A single arginine stands out on the helical face of this methyl-accepting chemotaxis protein. It is the only positively charged residue in a site otherwise built from aliphatic, polar and acidic side chains.

The target sequence is: MSQDKQDPTTAQAVEALERTIDQAKAVAAEIRQAADNLAVVNTVLEEALPEHVQVGEVAQALDQSGQVEAQINRSAEVLDALETAQSELEKKAAQY

Facing it is a three-helix minibinder of 83 residues, which starts as: SNPNSPAGVRARFRRLAAAVVESGTDEARAELVRALLEQIRAAKRGERRETRESLRLNALYGGRLLSEDYVARLYRIQREVDQ

Computed backbone of the complex, before any changes:
């Protein structure tokens, strides 16, 4: 039949994709907060702990925290990619 | 207020640090370390979950409704997760 008739399979796929993106966006926001919290913790402890306290298990945990913060920076491109794709989709929708 | 917000986390870790400085006890240091390791674990779990959600999106739609640039970014992320 003609292409002028609305295709429910296409409409369903678009709706499912947007719902999936909305769910991923909500999860990404929760996950981003956890990553931001680690950066806050690292800053607070650098300011609040004198050097003589940063020994033993404290030093080990602080070192691990710094390594994980560096890993999050590598993962920032993931979040940026999701936000870029969402922004592009929203811009296209707003044009029409 | 939300204890997992940046402000809540800041206040909590200022208290933990103060307890270590003021008391100097092994108990205060252990509590600080435990709380820090919990934050590290949460951040690592969040990073892995974010990547898994991106992989699910890619598998579900194969990039048909999304730009090829977005798809390329998702595949790069997938390779990083598998490492």
């Amino acid at each position: 039949m003609s292409q002028d008739k609305q295709d429910p399979t296409t409409a369903q796929a678009v709706e499912a994709l947007e719902r999936t993106i909305d769910q991923a966006k909500a999860v990404a926001a929760e996950i981003r907060q956890a990553a931001d919290n680690l950066a806050v913790v690292n800053t607070v402890l650098e300011e609040a702990l004198p050097e003589h306290v940063q020994v033993g298990e404290v030093a080990q945990a602080l070192d691990q925290s710094g390594q994980v913060e560096a890993q999050i920076n590598r993962s920032a491109e993931v979040l940026d990619a999701l936000e870029t794709a969402q922004s592009e989709l929203e811009k296209k929708a707003a044009q029409y | 207020s939300n204890p997992n917000s940046p402000a809540g986390v800041r206040a909590r870790f200022r208290r933990l640090a103060a307890a270590v400085v003021e008391s100097g006890t092994d108990e205060a240091r252990a509590e600080l370390v435990r709380a820090l390791l919990e934050q590290i674990r949460a951040a690592k779990r969040g990073e892995r979950r974010e990547t898994r959600e991106s992989l699910r999106l890619n598998a579900l739609y194969g990039g048909r409704l999304l730009s090829e640039d977005y798809v390329a970014r998702l595949y790069r992320i997938q390779r990083e997760v598998d490492q």

All the structures and binding effects here are computed, so however plausible they look, none is a measurement. Each design is compared with the parent sequence, meaning the best one so far, and its substitutions carry forward only if it ranks higher.

## Design 1: V33K

Does V33K reduce binding to the target? Yes, it is predicted to. In the parent sequence, V33 on the binder's second helix rests against target E57 and V58. With lysine there, the complex cannot be modelled reliably. A nearby glutamate might seem to invite a positive charge, but compact nonpolar packing probably matters more here.

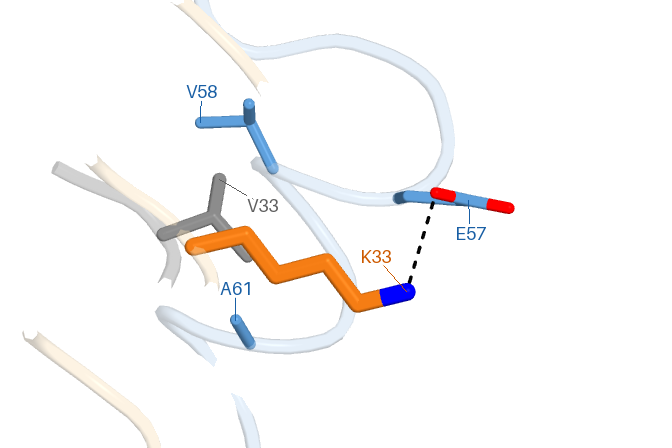
Binder V33K near target E57, V58 and A61, with the old side chain in gray, the new one in orange and target residues in blue. These views use one predicted model apiece and draw its polar contacts as dashes; the text counts only contacts that most of the models share.

## Design 2: F13H and L65W

Is a design with F13H and L65W likely to gain or lose affinity? Likely neither, as predicted affinity holds. Binder F13 touches target V41 and L45, whereas histidine keeps only V41. In the binder's loop, L65 meets target V14 and L17, while tryptophan just grazes L82. Binder E47 also loses its hydrogen bond to target S75. The contacts don't explain why these losses are tolerated.

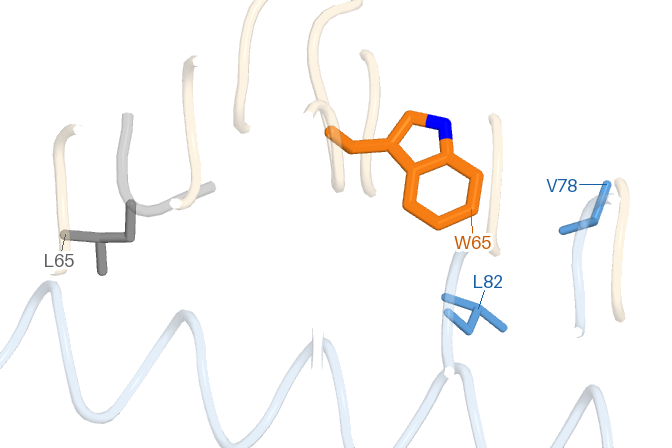
L65W near target V78 and L82, with the old binder laid onto the new pose.

## Design 3: A17Y and L65V

Do A17Y and L65V make a better binder than the parent sequence? No, a far poorer one is predicted. Binder A17 sits against target L49, and binder L65 against V14 and L17, but the variant has no dependable pose. Crowding by the bulky tyrosine is a reasonable suspicion, although neither substitution is tested alone.

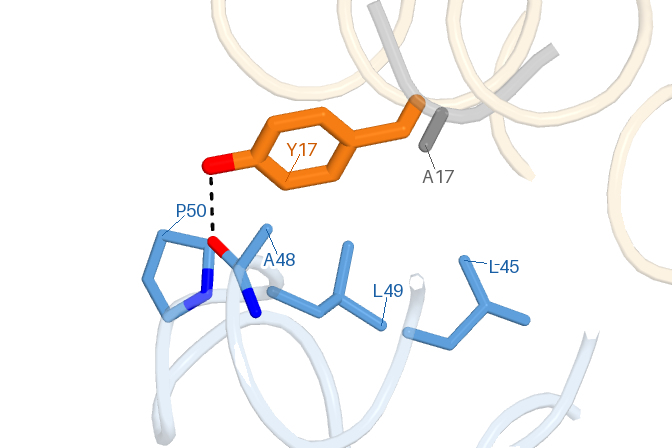
A17Y beside target L45, A48, L49 and P50.

## Design 4: L36K

Which way does affinity move with L36K? Sharply downward, in the prediction. L36, on the binder's second helix, nestles among target L45, A61 and L62, and the lysine version finds no convincing placement. Burying a charge among these nonpolar residues would strip away its water and offer little in return, which probably accounts for the drop.

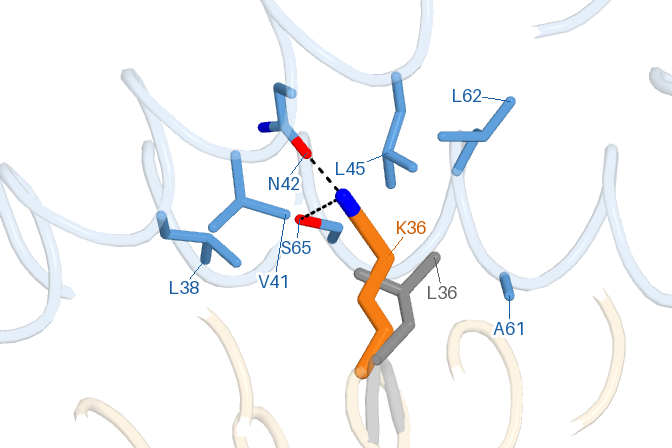
L36K among target L38, V41, N42, L45, A61, L62 and S65.

## Design 5: L65Q

How should L65Q rank against the parent sequence? About level in predicted binding. The binder's loop leucine touches target V14 and L17, while glutamine makes no lasting contact. Since that packing can go at no apparent cost, it seems to contribute little.

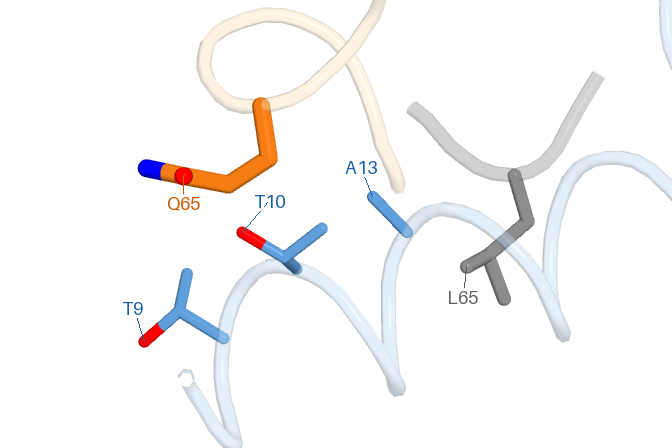
L65Q near target T9, T10 and A13, with the old binder laid onto the new pose.

## Design 6: L65I

Does L65I make this a weaker binder? Not weaker, just equivalent by prediction. Isoleucine keeps the contact with target L17 and gives up V14. With polar and nonpolar replacements faring alike, this loop position looks permissive.

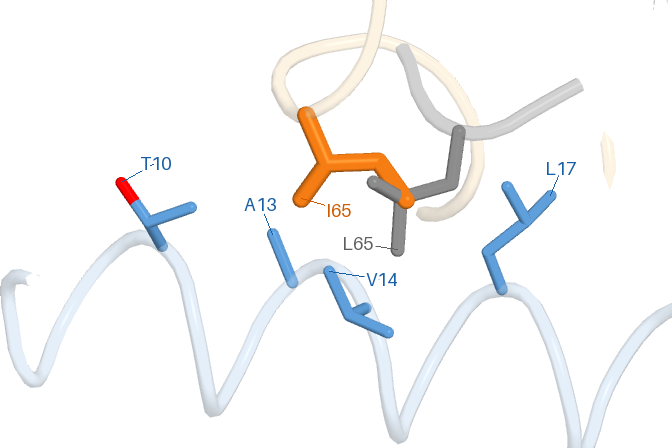
L65I near target T10, A13, V14 and L17, with the old binder laid onto the new pose.

## Design 7: A72E

Does A72E reduce binding? No, computed binding holds. Neither alanine nor glutamate at this spot on the binder's third helix stays in touch with the target, so the added charge presumably remains comfortably in water.

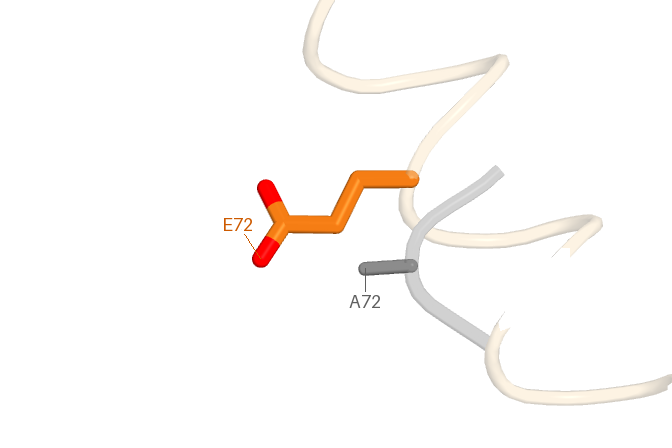
Binder A72E, with no target residue close enough to draw.

## Design 8: R10K

Should R10K gain or lose affinity? Neither is expected. On the binder's first helix, arginine and lysine both lie against target V40 and V44. Each has a long hydrocarbon stem beneath its charged tip, and that stem is probably what the valines use.

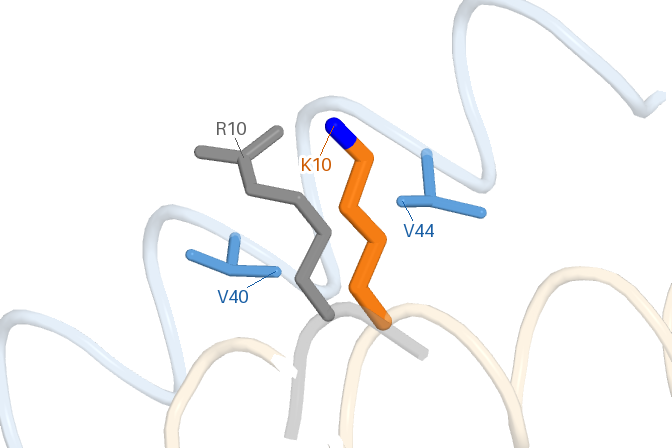
R10K beside target V40 and V44.

## Design 9: N2H and L57F

Is the version with N2H and L57F the better binder? No, it is predicted to be on par with the parent sequence. Binder position 2 has no persistent target contact either way. On the second helix, F57 keeps leucine's contact with target T20 and also reaches A24 and L82. Touching more of the target does not necessarily improve a design.

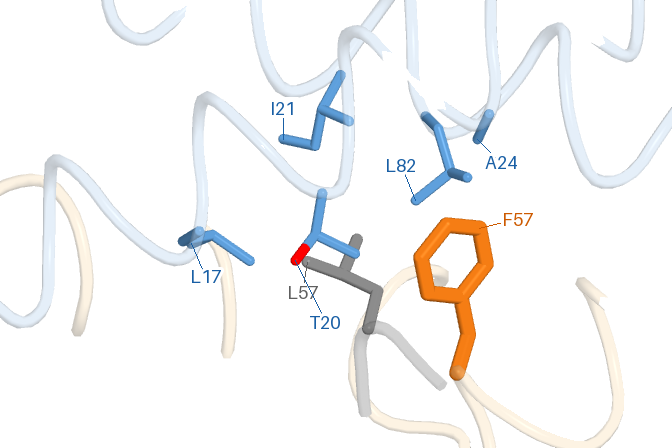
L57F among target L17, T20, I21, A24 and L82.

## Design 10: V21Y and I40L

In which direction do V21Y and I40L move affinity? Downward, as computed. In the parent sequence, binder V21 meets target P50, and binder I40 lies along Q64, S65 and V68. The variant gives no trustworthy pose. Tyrosine's bulk or leucine's different branching could spoil the fit, but their effects cannot be separated.

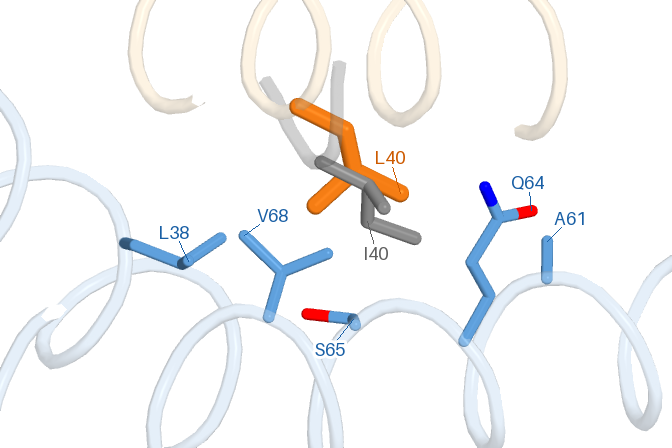
I40L near target L38, A61, Q64, S65 and V68.

## Design 11: L36E

Where does L36E rank against the parent sequence? Far below it in predicted binding. Leucine's fit against target L45, A61 and L62 gives way to a complex too uncertain to interpret. Both charges now fare badly here, suggesting that this patch needs a nonpolar partner.

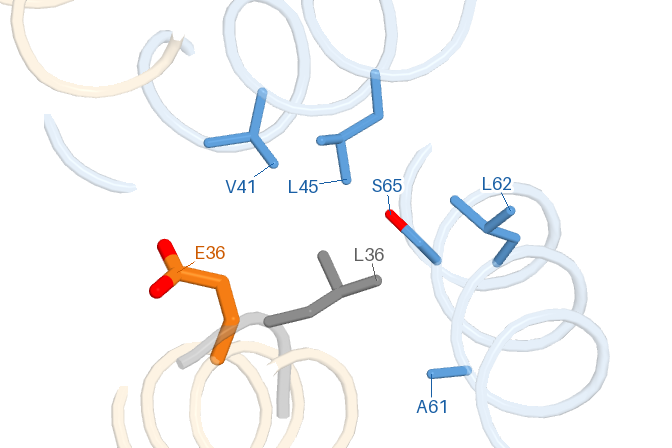
L36E near target V41, L45, A61, L62 and S65, with the variant laid onto the earlier design's pose.

## Design 12: G46V

Does G46V weaken the binder? It is predicted to be stronger, in fact. Glycine on the binder's second helix only brushes target I31, whereas valine settles against A34. The pose shifts, and binder Y61 picks up target T20. Valine supplies nonpolar surface and restricts a flexible backbone, either of which could help. G46V joins the parent sequence.

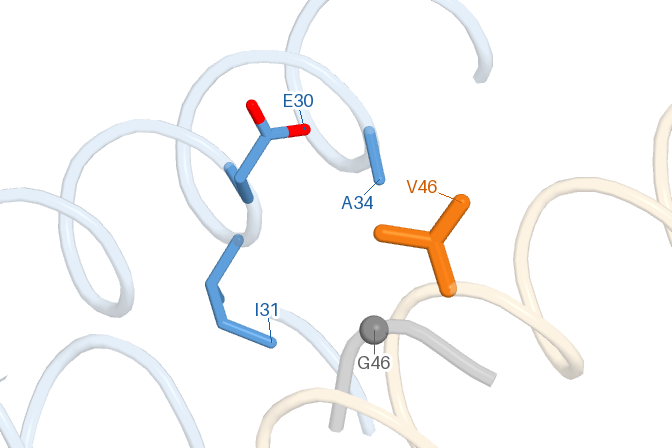
G46V beside target E30, I31 and A34.

## Design 13: I40Y and K44M

Do I40Y and K44M reduce binding? Yes, the predicted loss is large. Binder I40 touches target Q64, S65 and V68, but tyrosine retains only V68. Binder position 44 meets V68 as either lysine or methionine. The pose shifts, adding a backbone hydrogen bond between binder N4 and target N37. The aromatic ring may fit poorly, though K44M could share the blame.

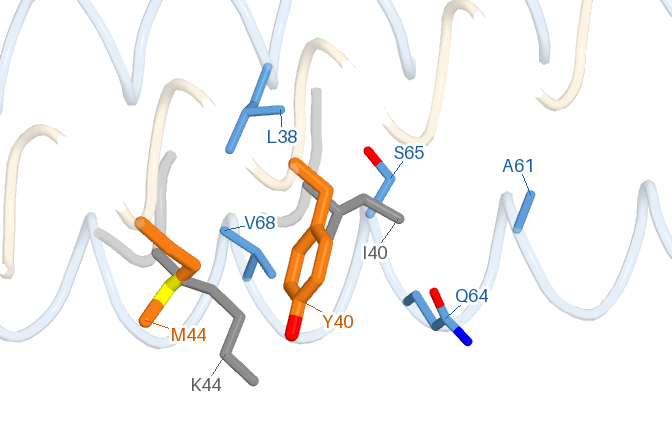
I40Y and K44M near target L38, A61, Q64, S65 and V68.

## Design 14: L37R and E47I

Are L37R and E47I likely to gain or lose affinity? A gain is predicted. Binder position 37 stays peripheral, skimming target A61 and Q64 as leucine, and E57, Q60 and A61 as arginine. Binder E47 touches target I72 and hydrogen-bonds to S75, while isoleucine lies against Q71 and I72.

As the pose shifts, binder V46 reaches target I31, binder L57 meets T20, and binder E50 bonds to S75 and leaves the like-charged E30. Binder I40 loses target V68, and binder Y61 loses T20. Nonpolar packing at 47 or arginine's charge near target E57 might help, but neither is isolated. Both substitutions carry forward.

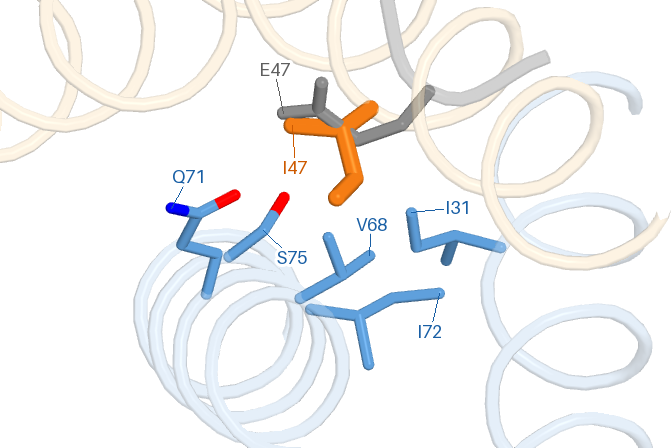
E47I among target I31, V68, Q71, I72 and S75.

## Design 15: E50V

Is E50V a better binder than the updated parent sequence? No, they are modelled as on par. Valine keeps the packing against target V27 and I31 but cannot hydrogen-bond to S75. Elsewhere, the binder gains contacts at target V41 and A24 and loses some at T20, V78 and L82. The hydrogen bond appears dispensable, or its loss is offset.

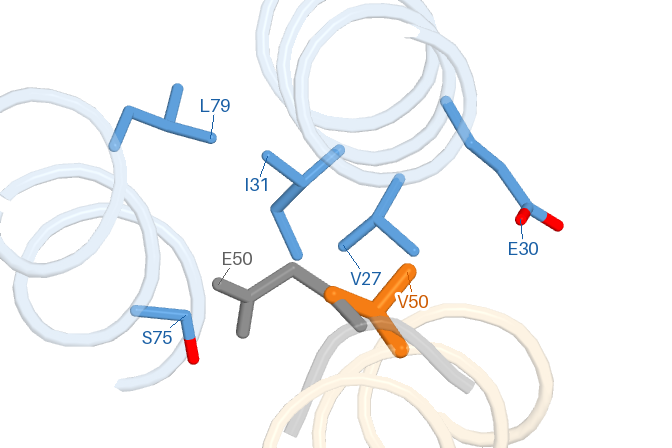
E50V near target V27, E30, I31, S75 and L79.

## Design 16: R56E

Where does affinity go with R56E? Nowhere, as the prediction stays put. Binder R56 hydrogen-bonds to target Q23, while glutamate finds no regular partner. Water can often replace such a bond, which may be why reversing the charge matters so little.

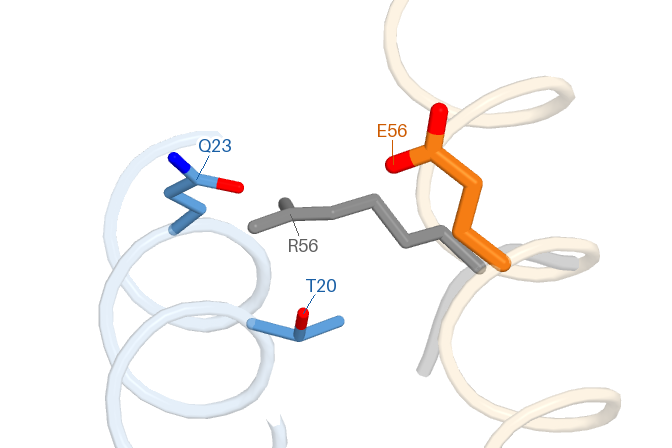
R56E beside target T20 and Q23.

## Design 17: R73E

How does R73E rank against the parent sequence? Above it in predicted binding. On the binder's third helix, R73 forms a salt bridge with target E77. Glutamate pairs with the target's R74 instead, keeping the contact with V78. That pairing may be better placed, though the contacts alone don't settle it: binder R76 now sits near the like-charged R74, binder E50 loses its bond to S75, and binder L66 leaves A81. R73E is kept.

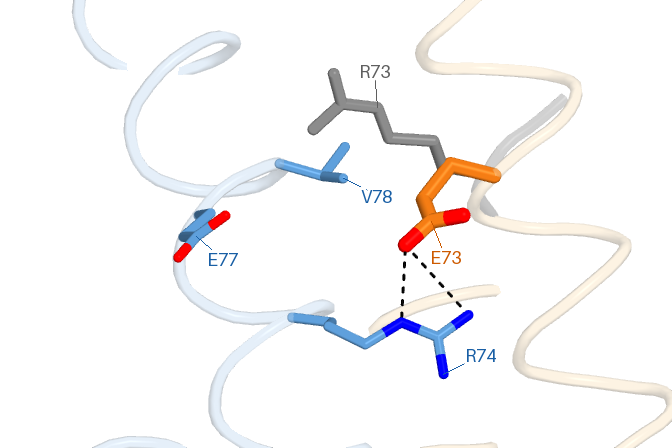
R73E beside target R74, E77 and V78.

## Design 18: E53V

Might E53V make a weaker binder? No, a stronger one is expected. Glutamate on the binder's second helix hardly reaches target Q23 and V27, whereas valine tucks against Q23 and A24. A compact, uncharged side chain plausibly suits the surface around that alanine. Binder N4 and E50 gain hydrogen bonds to target Q33 and S75, and binder A43 meets L38, while binder V9 and V46 let go of V41 and A34. E53V enters the parent sequence.

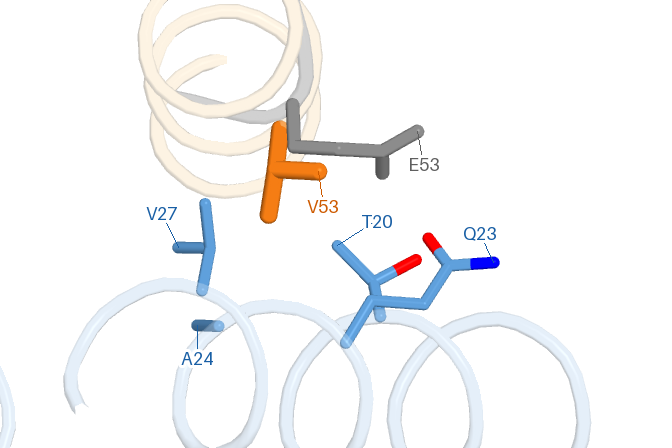
E53V near target T20, Q23, A24 and V27.

## Design 19: P6M

Does P6M reduce binding? No, predicted binding holds. Proline, early in the binder's first helix, lightly touches target D36, N37 and V40. Methionine makes fuller contact with D36 and V40, but a flexible side chain at the edge of the site may add little. Proline stays.

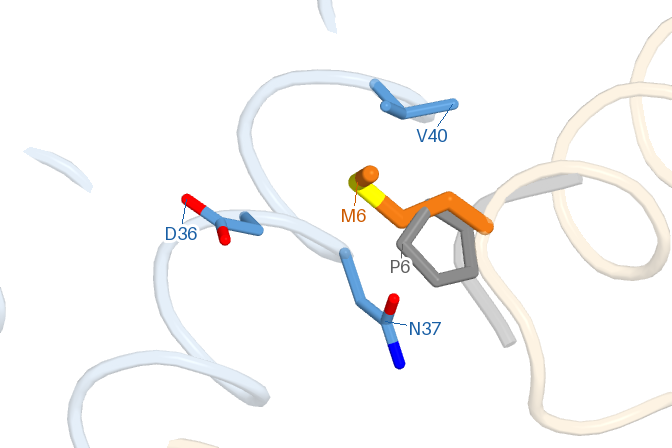
P6M beside target D36, N37 and V40.

## What this target wants

The best sequence overall is design 18, which carries L37R, G46V, E47I, E53V and R73E. It ranks far above the start in predicted binding, and its interface is modelled with confidence.

Its sequence is: SNPNSPAGVRARFRRLAAAVVESGTDEARAELVRALREQIRAAKRVIRRETRVSLRLNALYGGRLLSEDYVAELYRIQREVDQ

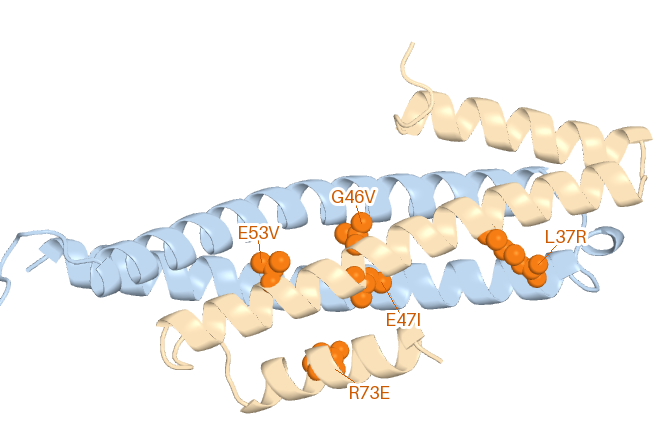
The final complex, with the target in pale blue, the binder in pale orange and side chains that differ from the start as orange spheres.

The predictions favor a largely nonpolar stripe along the binder's second helix. L36 sits among target L45, A61, L62 and S65, with binder V33 against E57 and V58. Farther along, they favor compact, branched side chains: valine at 46 against target E30 and I31, and valine at 53 against Q23 and A24. Isoleucine also looks suitable at binder positions 40 and 47, facing target Q64 and S65 and target Q71 and I72 respectively, though that evidence comes from paired substitutions. On the first helix, binder F13, A17 and V21 cover the nonpolar stretch from target V41 to P50.

Charge is favored where it has a suitable partner. The site's lone arginine, R74, forms modelled salt bridges with binder E73 and E80, and glutamate outranks arginine at 73. Binder positions 6, 10, 50, 56, 65 and 72 accept the single substitutions tried, with no predicted gain.

Above all, the predictions argue against either charge at binder position 36, and also against lysine at 33. They suggest caution with bulky rings at 17, 21 and 40, since each design with tyrosine at one of those positions ranks lower, albeit always alongside another substitution.